# Substitutions in a helical minibinder against CutA

Target, the divalent-cation tolerance protein CutA from Membranihabitans: MSLPKIITCYTTISDKESSTKLIDQLLQSKLIACGVAWPAQSQYNWEGNVATEGEYLIYMKSSLALKERLLSRIQDYHPYDVPCILVREVECNLSYHDWVEEQTVV

Starting design, a 77-residue minibinder: DDEERRERLMRIQERRLDQIIEYVLESEDFSEDELREFESLTSRMREALEEIIENGSVDFNEPYRIMSEMYRFIQNN

A model of the two together, with the target as the first chain:
């Protein structure tokens, strides 16, 4: 018996309030089963220098059936012009898969 | 019990499918060509769900992928 699949989705955002708002909107729409957010420090090139900023990482779980809908909705809601939105298909234990399916039914 | 689990998962997919079909039927935003493409996706989805039933399967990955394609199809952007 093979393990069932769900998706995990990762994005980054500027601050705690924005991360809470995005997660809340996706939960209300039943597009994710849960979201986890934590603060982090990012570095990137800006105007010839390396910039350092605090930001929030967001890790979400949803149904494989909702993969394309979730990607589109995060793109629409995300405040960045070019957000990173990474999706993986992963195997998980049966009870968690079933829970995720149940949480993502409109 | 595999049969009970399959029935619960099947009901979820059927609810998602009914909602998408209702959305498309009530919308005026789709061209004739787009409606034909949607009908093809609906047929693929129904066939995939029927195979779950006929084979007594609990592997929903194929129906899930088709459902995701259907959601992408109805995005108005």
């Amino acid at each position: 018996m093979s393990l069932p699949k769900i998706i995990t989705c990762y994005t980054t955002i500027s601050d705690k309030e924005s991360s809470t708002k995005l997660i809340d909107q996706l939960l209300q729409s039943k597009l994710i089963a849960c979201g986890v957010a934590w603060p982090a420090q990012s570095q990137y090139n800006w105007e010839g220098n390396v910039a350092t900023e605090g930001e929030y990482l967001i890790y979400m779980k949803s149904s494989l059936a909702l993969k394309e809908r979730l990607l589109s909705r995060i793109q629409d809601y995300h405040p960045y012009d070019v957000p990173c939105i990474l999706v993986r298909e992963v195997e998980c234990n049966l009870s968690y898969h079933d829970w995720v399916e149940e949480q993502t039914v409109v | 019990d595999d049969e009970e689990r399959r029935e619960r998962l099947m009901r979820i997919q059927e609810r998602r499918l009914d909602q998408i079909i209702e959305y498309v039927l009530e919308s005026e935003d789709f061209s004739e060509d787009e409606l034909r493409e949607f009908e093809s996706l609906t047929s693929r989805m129904r066939e995939a769900l029927e195979e779950i039933i006929e084979n007594g399967s609990v592997d929903f990955n194929e129906p899930y992928r088709i459902m995701s394609e259907m959601y992408r199809f109805i995005q108005n952007n």

The site on CutA comprised the loop around L64–L66, the helix following it, a second helix carrying H97, D98, E101 and E102, and the tail from T104 to V106. Strand residues K5 and E89 lay at its edge. Helix 1 of the binder ran along the second helix and the tail, while helix 3 covered the loop and reached target S72. All structures and binding effects described here were computed, and none was measured.

## 1. S68Y

S68Y, in helix 3, was predicted to impair binding severely. Binder S68 had sat close against the target's main chain, with a backbone-to-backbone hydrogen bond to A65 and another hydrogen bond to the backbone of E68. With tyrosine there, the complex could not be modelled reliably. Such a close approach probably left little room for a larger side chain, and the starting design was retained.

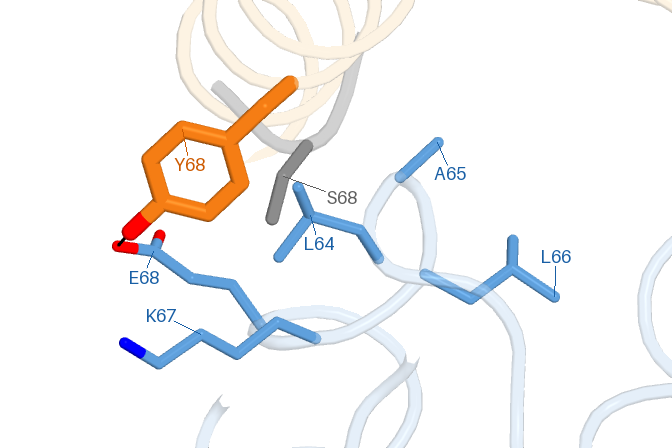
S68Y beside target residues L64 to E68, with the old side chain in gray, the new one in orange and the target's residues in blue. Throughout, dashed lines are the polar contacts of just the one model drawn; some don't hold up in repeat predictions, and the text doesn't count them.

## 2. R15F and Y71V

With R15F in helix 1 and Y71V in helix 3, the design ranked far worse and was set aside. Binder R15 had rested on target V105 and hydrogen-bonded to the backbone of V106, while binder Y71 had covered target L66 and R69. The variant had no dependable binding pose. Phenylalanine lacks arginine's hydrogen-bond donors and valine lacks tyrosine's reach, so either substitution could have been responsible.

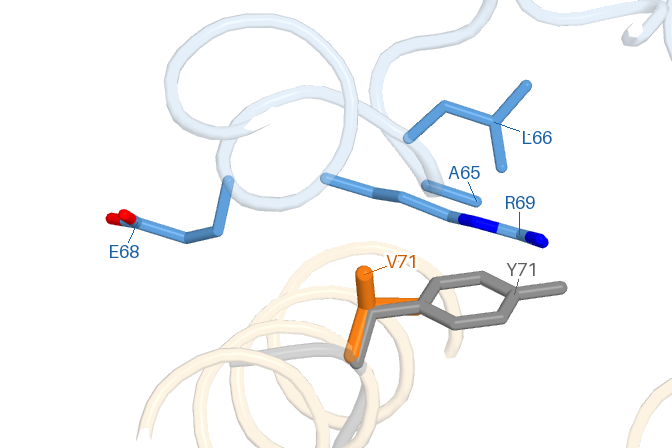
Y71V near target A65, L66, E68 and R69, with the variant superimposed on the earlier design's pose.

## 3. Q75D

Q75D, near the end of helix 3, made the modelled interaction much stronger. The glutamine had touched and hydrogen-bonded to target S72. The aspartate instead formed salt bridges with target R69 and R73. These arginines lie a helical turn apart and present a positive patch, and placing a carboxylate against it most likely explained the gain. This variant became the best design so far.

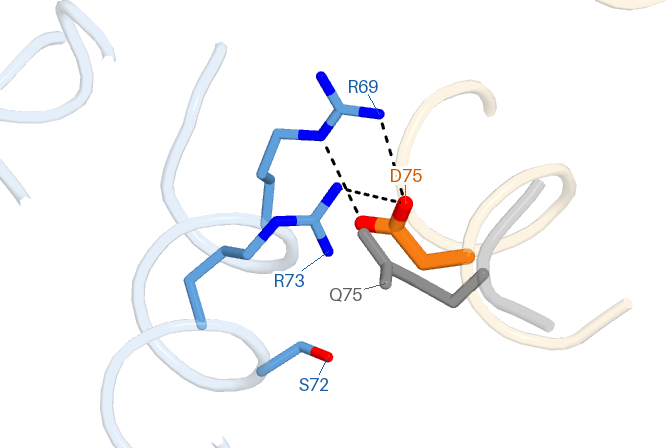
Q75D with target R69, S72 and R73.

## 4. Y23E and M67L

The combination of Y23E in helix 1 and M67L in helix 3 was predicted to improve binding. Binder Y23 had made no lasting contact with the target, whereas the glutamate formed a salt bridge with target R69. Binder L67 lay against target A65, as the methionine had. Elsewhere, binder R16 gained a hydrogen bond to target S63 and contact with A65, while binder N61 lost its packing against target K5 and L64.

Added negative charge beside the target's arginines was a plausible cause, but the substitutions were not tested separately. Both were carried forward.

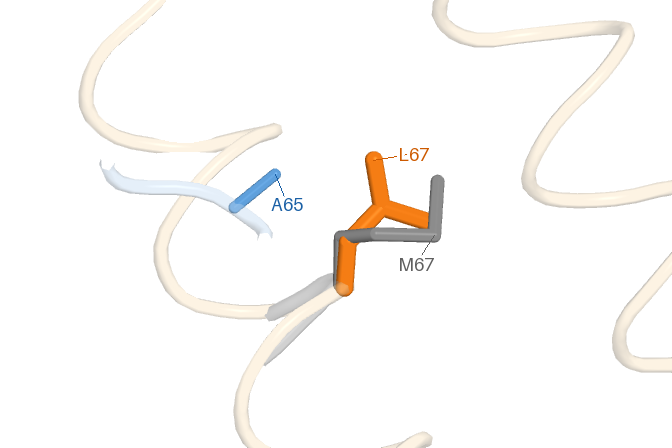
M67L next to target A65.

## 5. L9F and Y64E

The modelled interface deteriorated sharply with L9F in helix 1 and Y64E in helix 3. Binder L9 had contacted target H97 and E101, and the phenylalanine kept only H97. Binder Y64 had lain against target L64, A65 and E101, hydrogen-bonding to H97 and E101. The glutamate still touched L64 and A65, but lost those hydrogen bonds and brought a negative charge close to target E101.

Repulsion and lost hydrogen bonds probably contributed, although the share due to L9F was unknown. New contacts from binder R8 to target D98 and from binder N61 to target K5 did not compensate, and the pair was dropped.

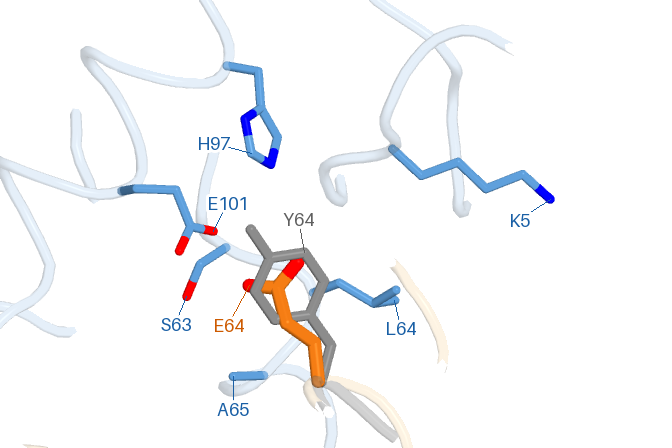
Y64E among target K5, S63, L64, A65, H97 and E101.

## 6. R16W and Y71E

A variant carrying R16W in helix 1 and Y71E in helix 3 was predicted to bind far worse than the best design so far. Binder R16 had formed a salt bridge with target E101, hydrogen-bonded to S63 and to both the side chain and backbone of T104, and touched A65. Binder Y71 had spanned target A65, L66 and R69.

No credible pose emerged, and neither substitution was kept. Tryptophan seemed unlikely to reproduce the arginine's polar network, and glutamate, despite the nearby target R69, offered much less packing surface than tyrosine. Their effects could not be separated.

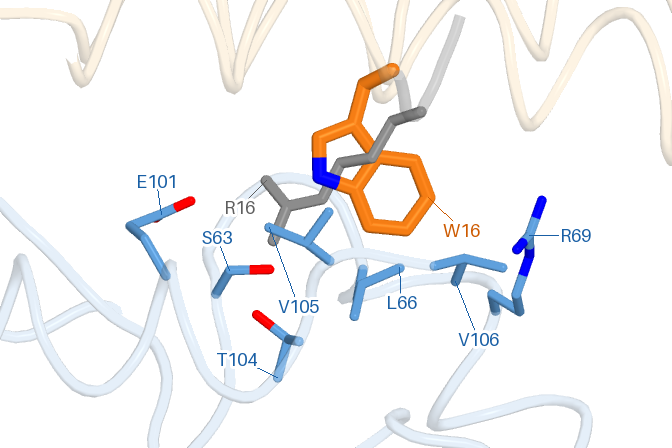
R16W with target S63, L66, R69, E101 and T104 to V106.

## 7. Q19R

Q19R, in helix 1, greatly weakened the modelled interaction and was not retained. The glutamine had hydrogen-bonded to the backbone of target V106, whereas the arginine only lay against that residue. The disturbance also spread: binder L9 lost contact with target H97, binder R16 lost contact with target A65, and binder S68 lost its backbone hydrogen bond to A65. This suggested that the longer, charged side chain shifted how both helices sat on the target.

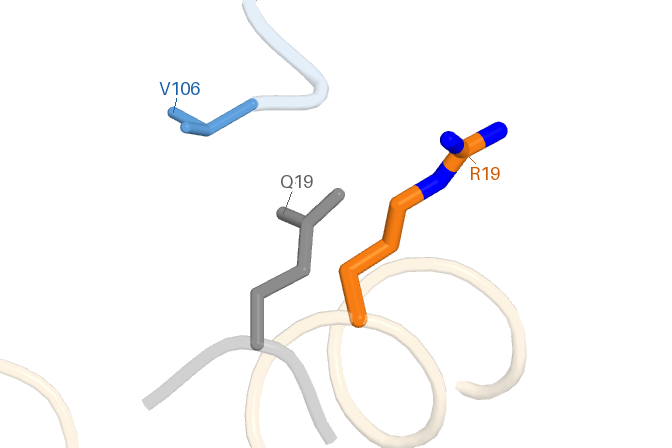
Q19R beside target V106.

## 8. I21K and N61E

Together, I21K in helix 1 and N61E in helix 3 ranked better, giving a new best design so far. Neither isoleucine nor lysine at binder position 21 engaged the target consistently. Binder N61 had only grazed target K5 and L64, but the glutamate formed a salt bridge with K5. This charge pair at the edge of the site was the likelier source of the gain, although an indirect effect of I21K could not be excluded.

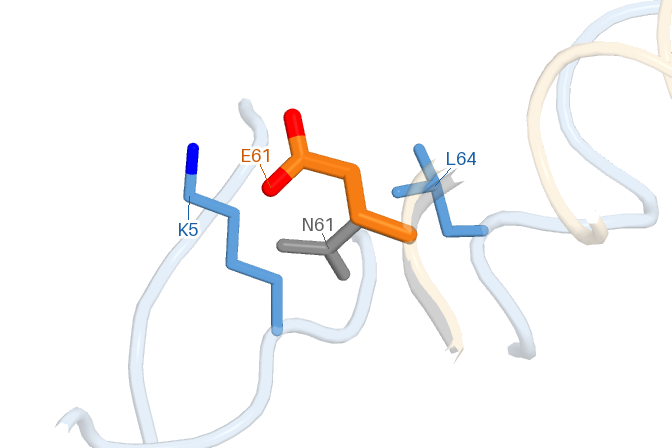
N61E with target K5 and L64.

## 9. R65Y and R72K

R65Y and R72K, both in helix 3, left predicted binding about the same. Binder R65 had formed a salt bridge with target E89 while lying near the like charge of target K5. The tyrosine hydrogen-bonded to E89 and lay against E89 and L64, and binder E61 gained packing with K5. Binder K72 touched target E68 just as the arginine had. The variant did not displace the best design so far.

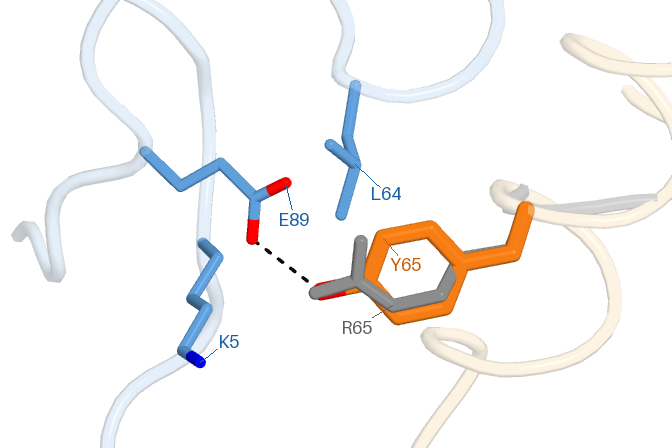
R65Y with target K5, L64 and E89.

## 10. R65Y

On its own, R65Y also ranked about level with the best design so far. The tyrosine again exchanged the salt bridge with target E89 for a hydrogen bond and contact with target L64 and E89. Losing an attractive charge pair may have been balanced by better packing and relief of the repulsion from target K5. Arginine stayed at this position.

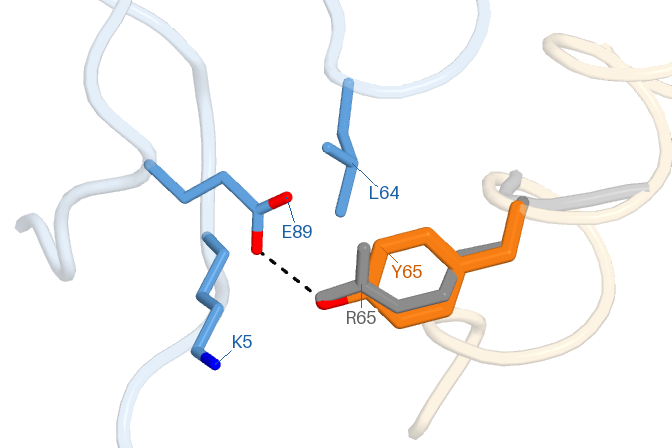
The single substitution R65Y near target K5, L64 and E89.

## 11. I12F and R16N

I12F and R16N, a turn apart in helix 1, were predicted to impair binding heavily. Binder I12 had nestled against target E101, E102 and V105, beside the network that binder R16 made with target S63, E101 and T104. The variant could not be placed on the target with confidence and was discarded. Phenylalanine may have crowded the isoleucine's space, and the short, neutral asparagine could not supply a salt bridge, but neither explanation was tested alone.

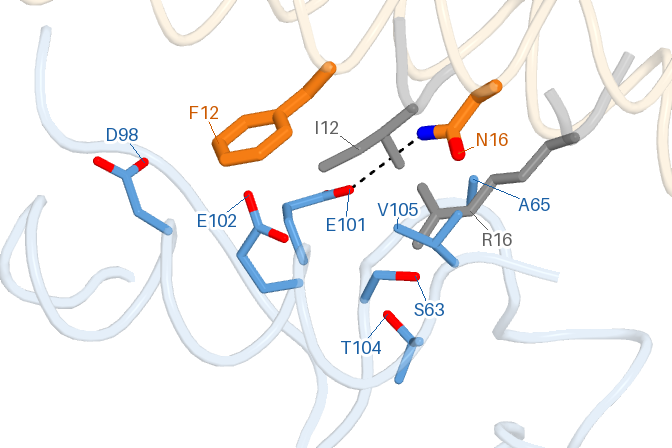
I12F and R16N facing target S63, A65, D98, E101, E102, T104 and V105.

## 12. Q13K

With Q13K in helix 1, the design was predicted to bind much worse. The glutamine had hydrogen-bonded to target E101, and the lysine turned this into a salt bridge. However, binder R16 lost its contacts with target S63 and A65 and gained a hydrogen bond to the backbone of E101. Binder S68 also lost its backbone hydrogen bond to target A65, while binder R8 gained a salt bridge with target D98.

A further positive charge at E101 may have displaced R16 and loosened the fit against the target loop, outweighing the new charge pairs. Glutamine was retained.

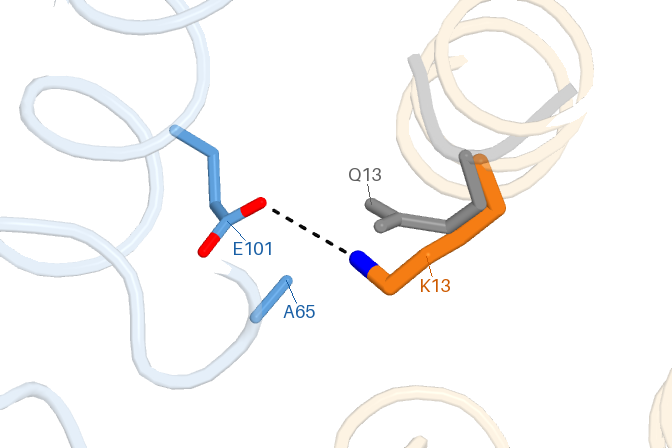
Q13K with target A65 and E101.

## 13. V58L and N76A

V58L, in the loop before helix 3, and N76A, at the end of that helix, made no appreciable difference to the modelled interaction. Neither binder position held a persistent contact with the target before or after substitution, which probably explained the tolerance. Neither change was adopted.

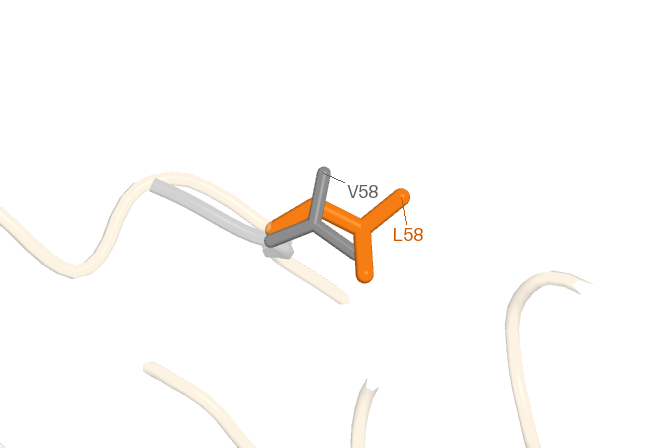
V58L, with no target residue close enough to be drawn.

## 14. E34D

Predicted binding was essentially unchanged by E34D in helix 2. This substitution shortened an acidic side chain while preserving its charge, and neither form engaged the target. The best design so far kept its glutamate.

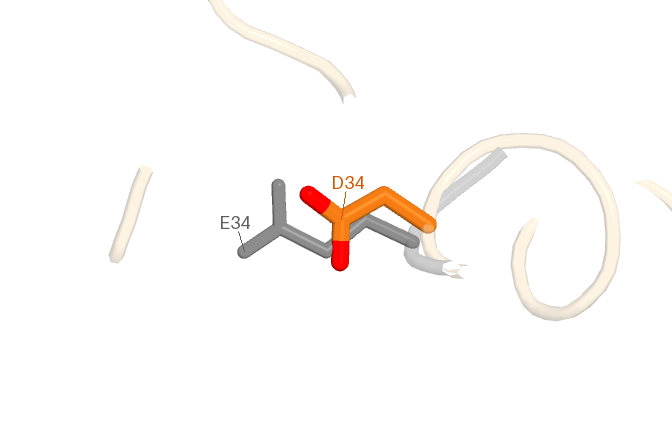
E34D, which has no target residue near enough to show.

## 15. D1G and I53V

The design ranked about the same with D1G at the binder's N terminus and I53V in helix 2. Both positions lacked steady contact with the target in either form. Removing a terminal acidic side chain and a methyl group apparently mattered little to the interface, and the pair was not carried forward.

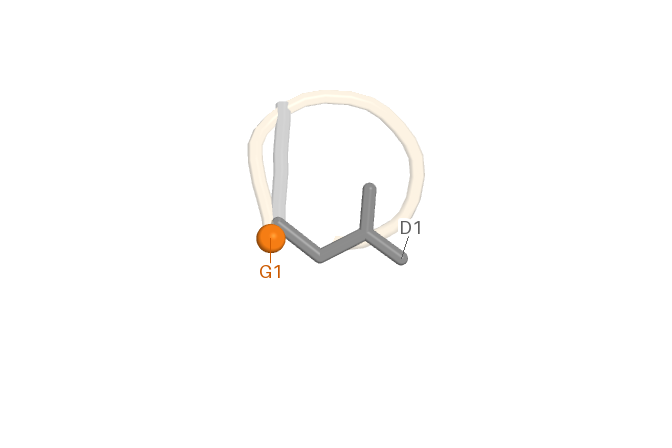
D1G, with no target residue within drawing range.

## 16. F30L and R72K

F30L, in the loop after helix 1, combined with R72K in helix 3 to leave the modelled interface about as good as before. Binder position 30 stayed out of regular contact with the target, and binder K72 preserved the arginine's contact with target E68. Each substitution kept the character of its side chain, hydrophobic or basic, and neither was taken up.

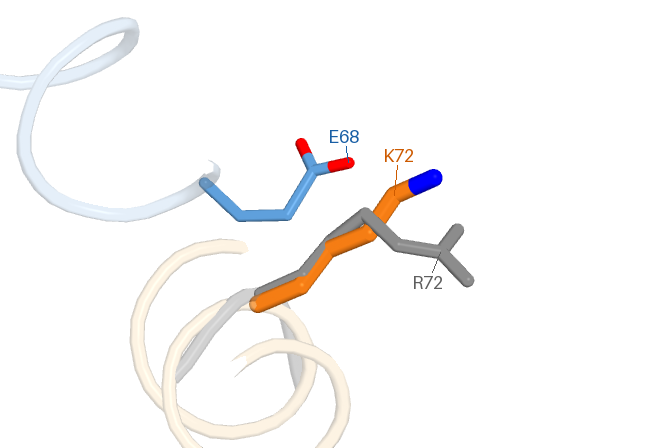
R72K beside target E68.

## 17. I12L and S68T

I12L in helix 1 and S68T in helix 3 made the modelled interaction far weaker. Binder L12 kept the isoleucine's contacts with target E101, E102 and V105. Binder T68, however, lost the serine's hydrogen bonds to the backbone of target A65 and E68, and only brushed L64 and A65. Binder R16 lost its contact with target A65 and its hydrogen bond to the T104 backbone, and binder L9 lost contact with target H97. New contacts from binder R8 to target D98 and from binder R16 to target V105 did not make up the difference.

As with S68Y, the result suggested very little room at binder position 68, perhaps not even for threonine's extra methyl group. I12L could also have contributed, and both substitutions were rejected.

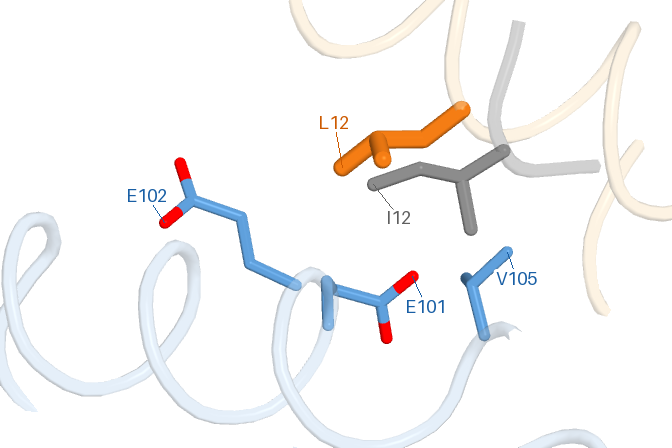
I12L against target E101, E102 and V105.

## 18. R72K

R72K alone had no clear effect on predicted binding, in line with the paired variants that contained it. Lysine and arginine both lay against target E68, so this helix 3 position appeared to accept either long, basic side chain. Arginine remained in place.

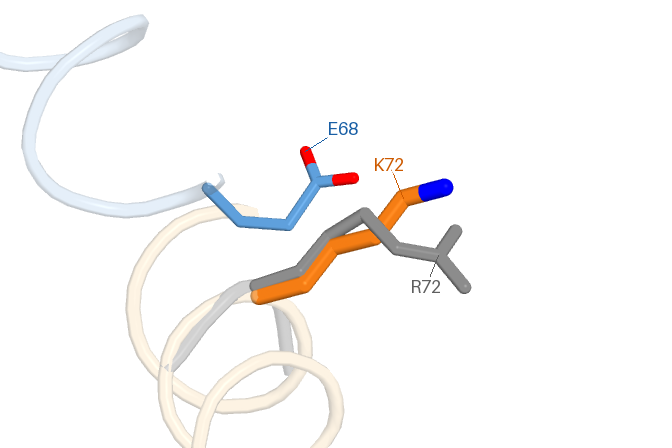
The single substitution R72K with target E68.

## 19. R36E and D75S

R36E in helix 2 and D75S in helix 3 were together predicted to impair binding. Binder position 36 had no sustained target contact with either charge. Binder D75 had formed salt bridges with target R69 and R73 and touched S72, whereas the serine made only marginal contact with R69 and S72. Loss of the salt bridges was the probable cause, consistent with the earlier gain from Q75D, although R36E was not tested separately. The pair was not kept.

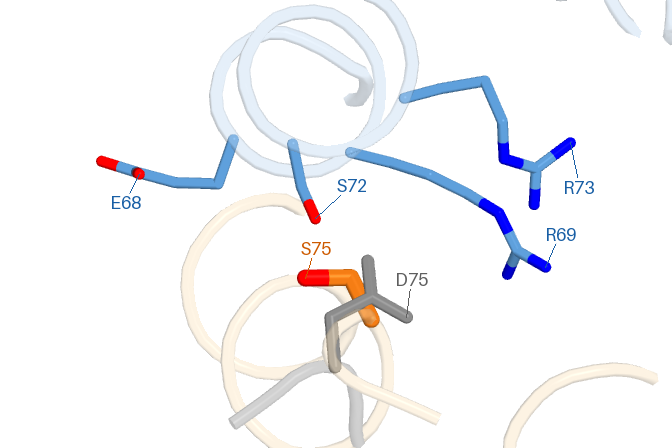
D75S with target E68, R69, S72 and R73.

## The best design

The best design overall was variant 8, which carried I21K, Y23E, N61E, M67L and Q75D. It ranked far better than the starting design, and its interface was predicted with confidence.

Final sequence: DDEERRERLMRIQERRLDQIKEEVLESEDFSEDELREFESLTSRMREALEEIIENGSVDFEEPYRILSEMYRFIDNN

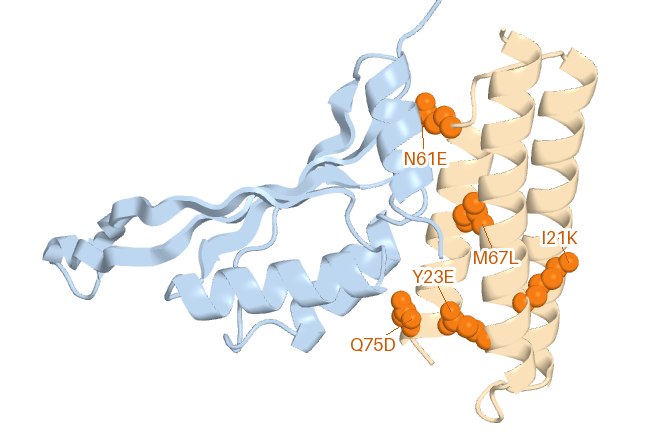
The whole final complex, with the target in pale blue, the binder in pale orange and the side chains that differ from the start as orange spheres.

## What the predictions favor against CutA

The predictions favored acidic binder residues opposite the basic edges of the site. The clearest case was D75, facing target R69 and R73. Binder E23, facing R69, and E61, facing K5, fitted the same pattern, although each arrived with a second substitution.

At the center, they favored preserving the close fit to the target's loop and tail. This meant a small serine at binder position 68 against the target backbone, arginine at 16 linking target S63, E101 and T104, and neutral glutamines at 13 and 19 hydrogen-bonding to target E101 and V106. On the less direct evidence of paired substitutions, they also favored tyrosines at binder positions 64 and 71, aliphatic L9 and I12 against the target's acidic helix, and R15 at the tail. Binder position 65 accepted arginine or tyrosine, and position 72 arginine or lysine.

The changes to avoid, by these predictions, were added bulk at binder position 68, lysine at 13 and arginine at 19, and probably also an acid at 64, replacement of R16 or loss of the charge at 75. A new salt bridge was not enough when the fit against target A65 was disturbed.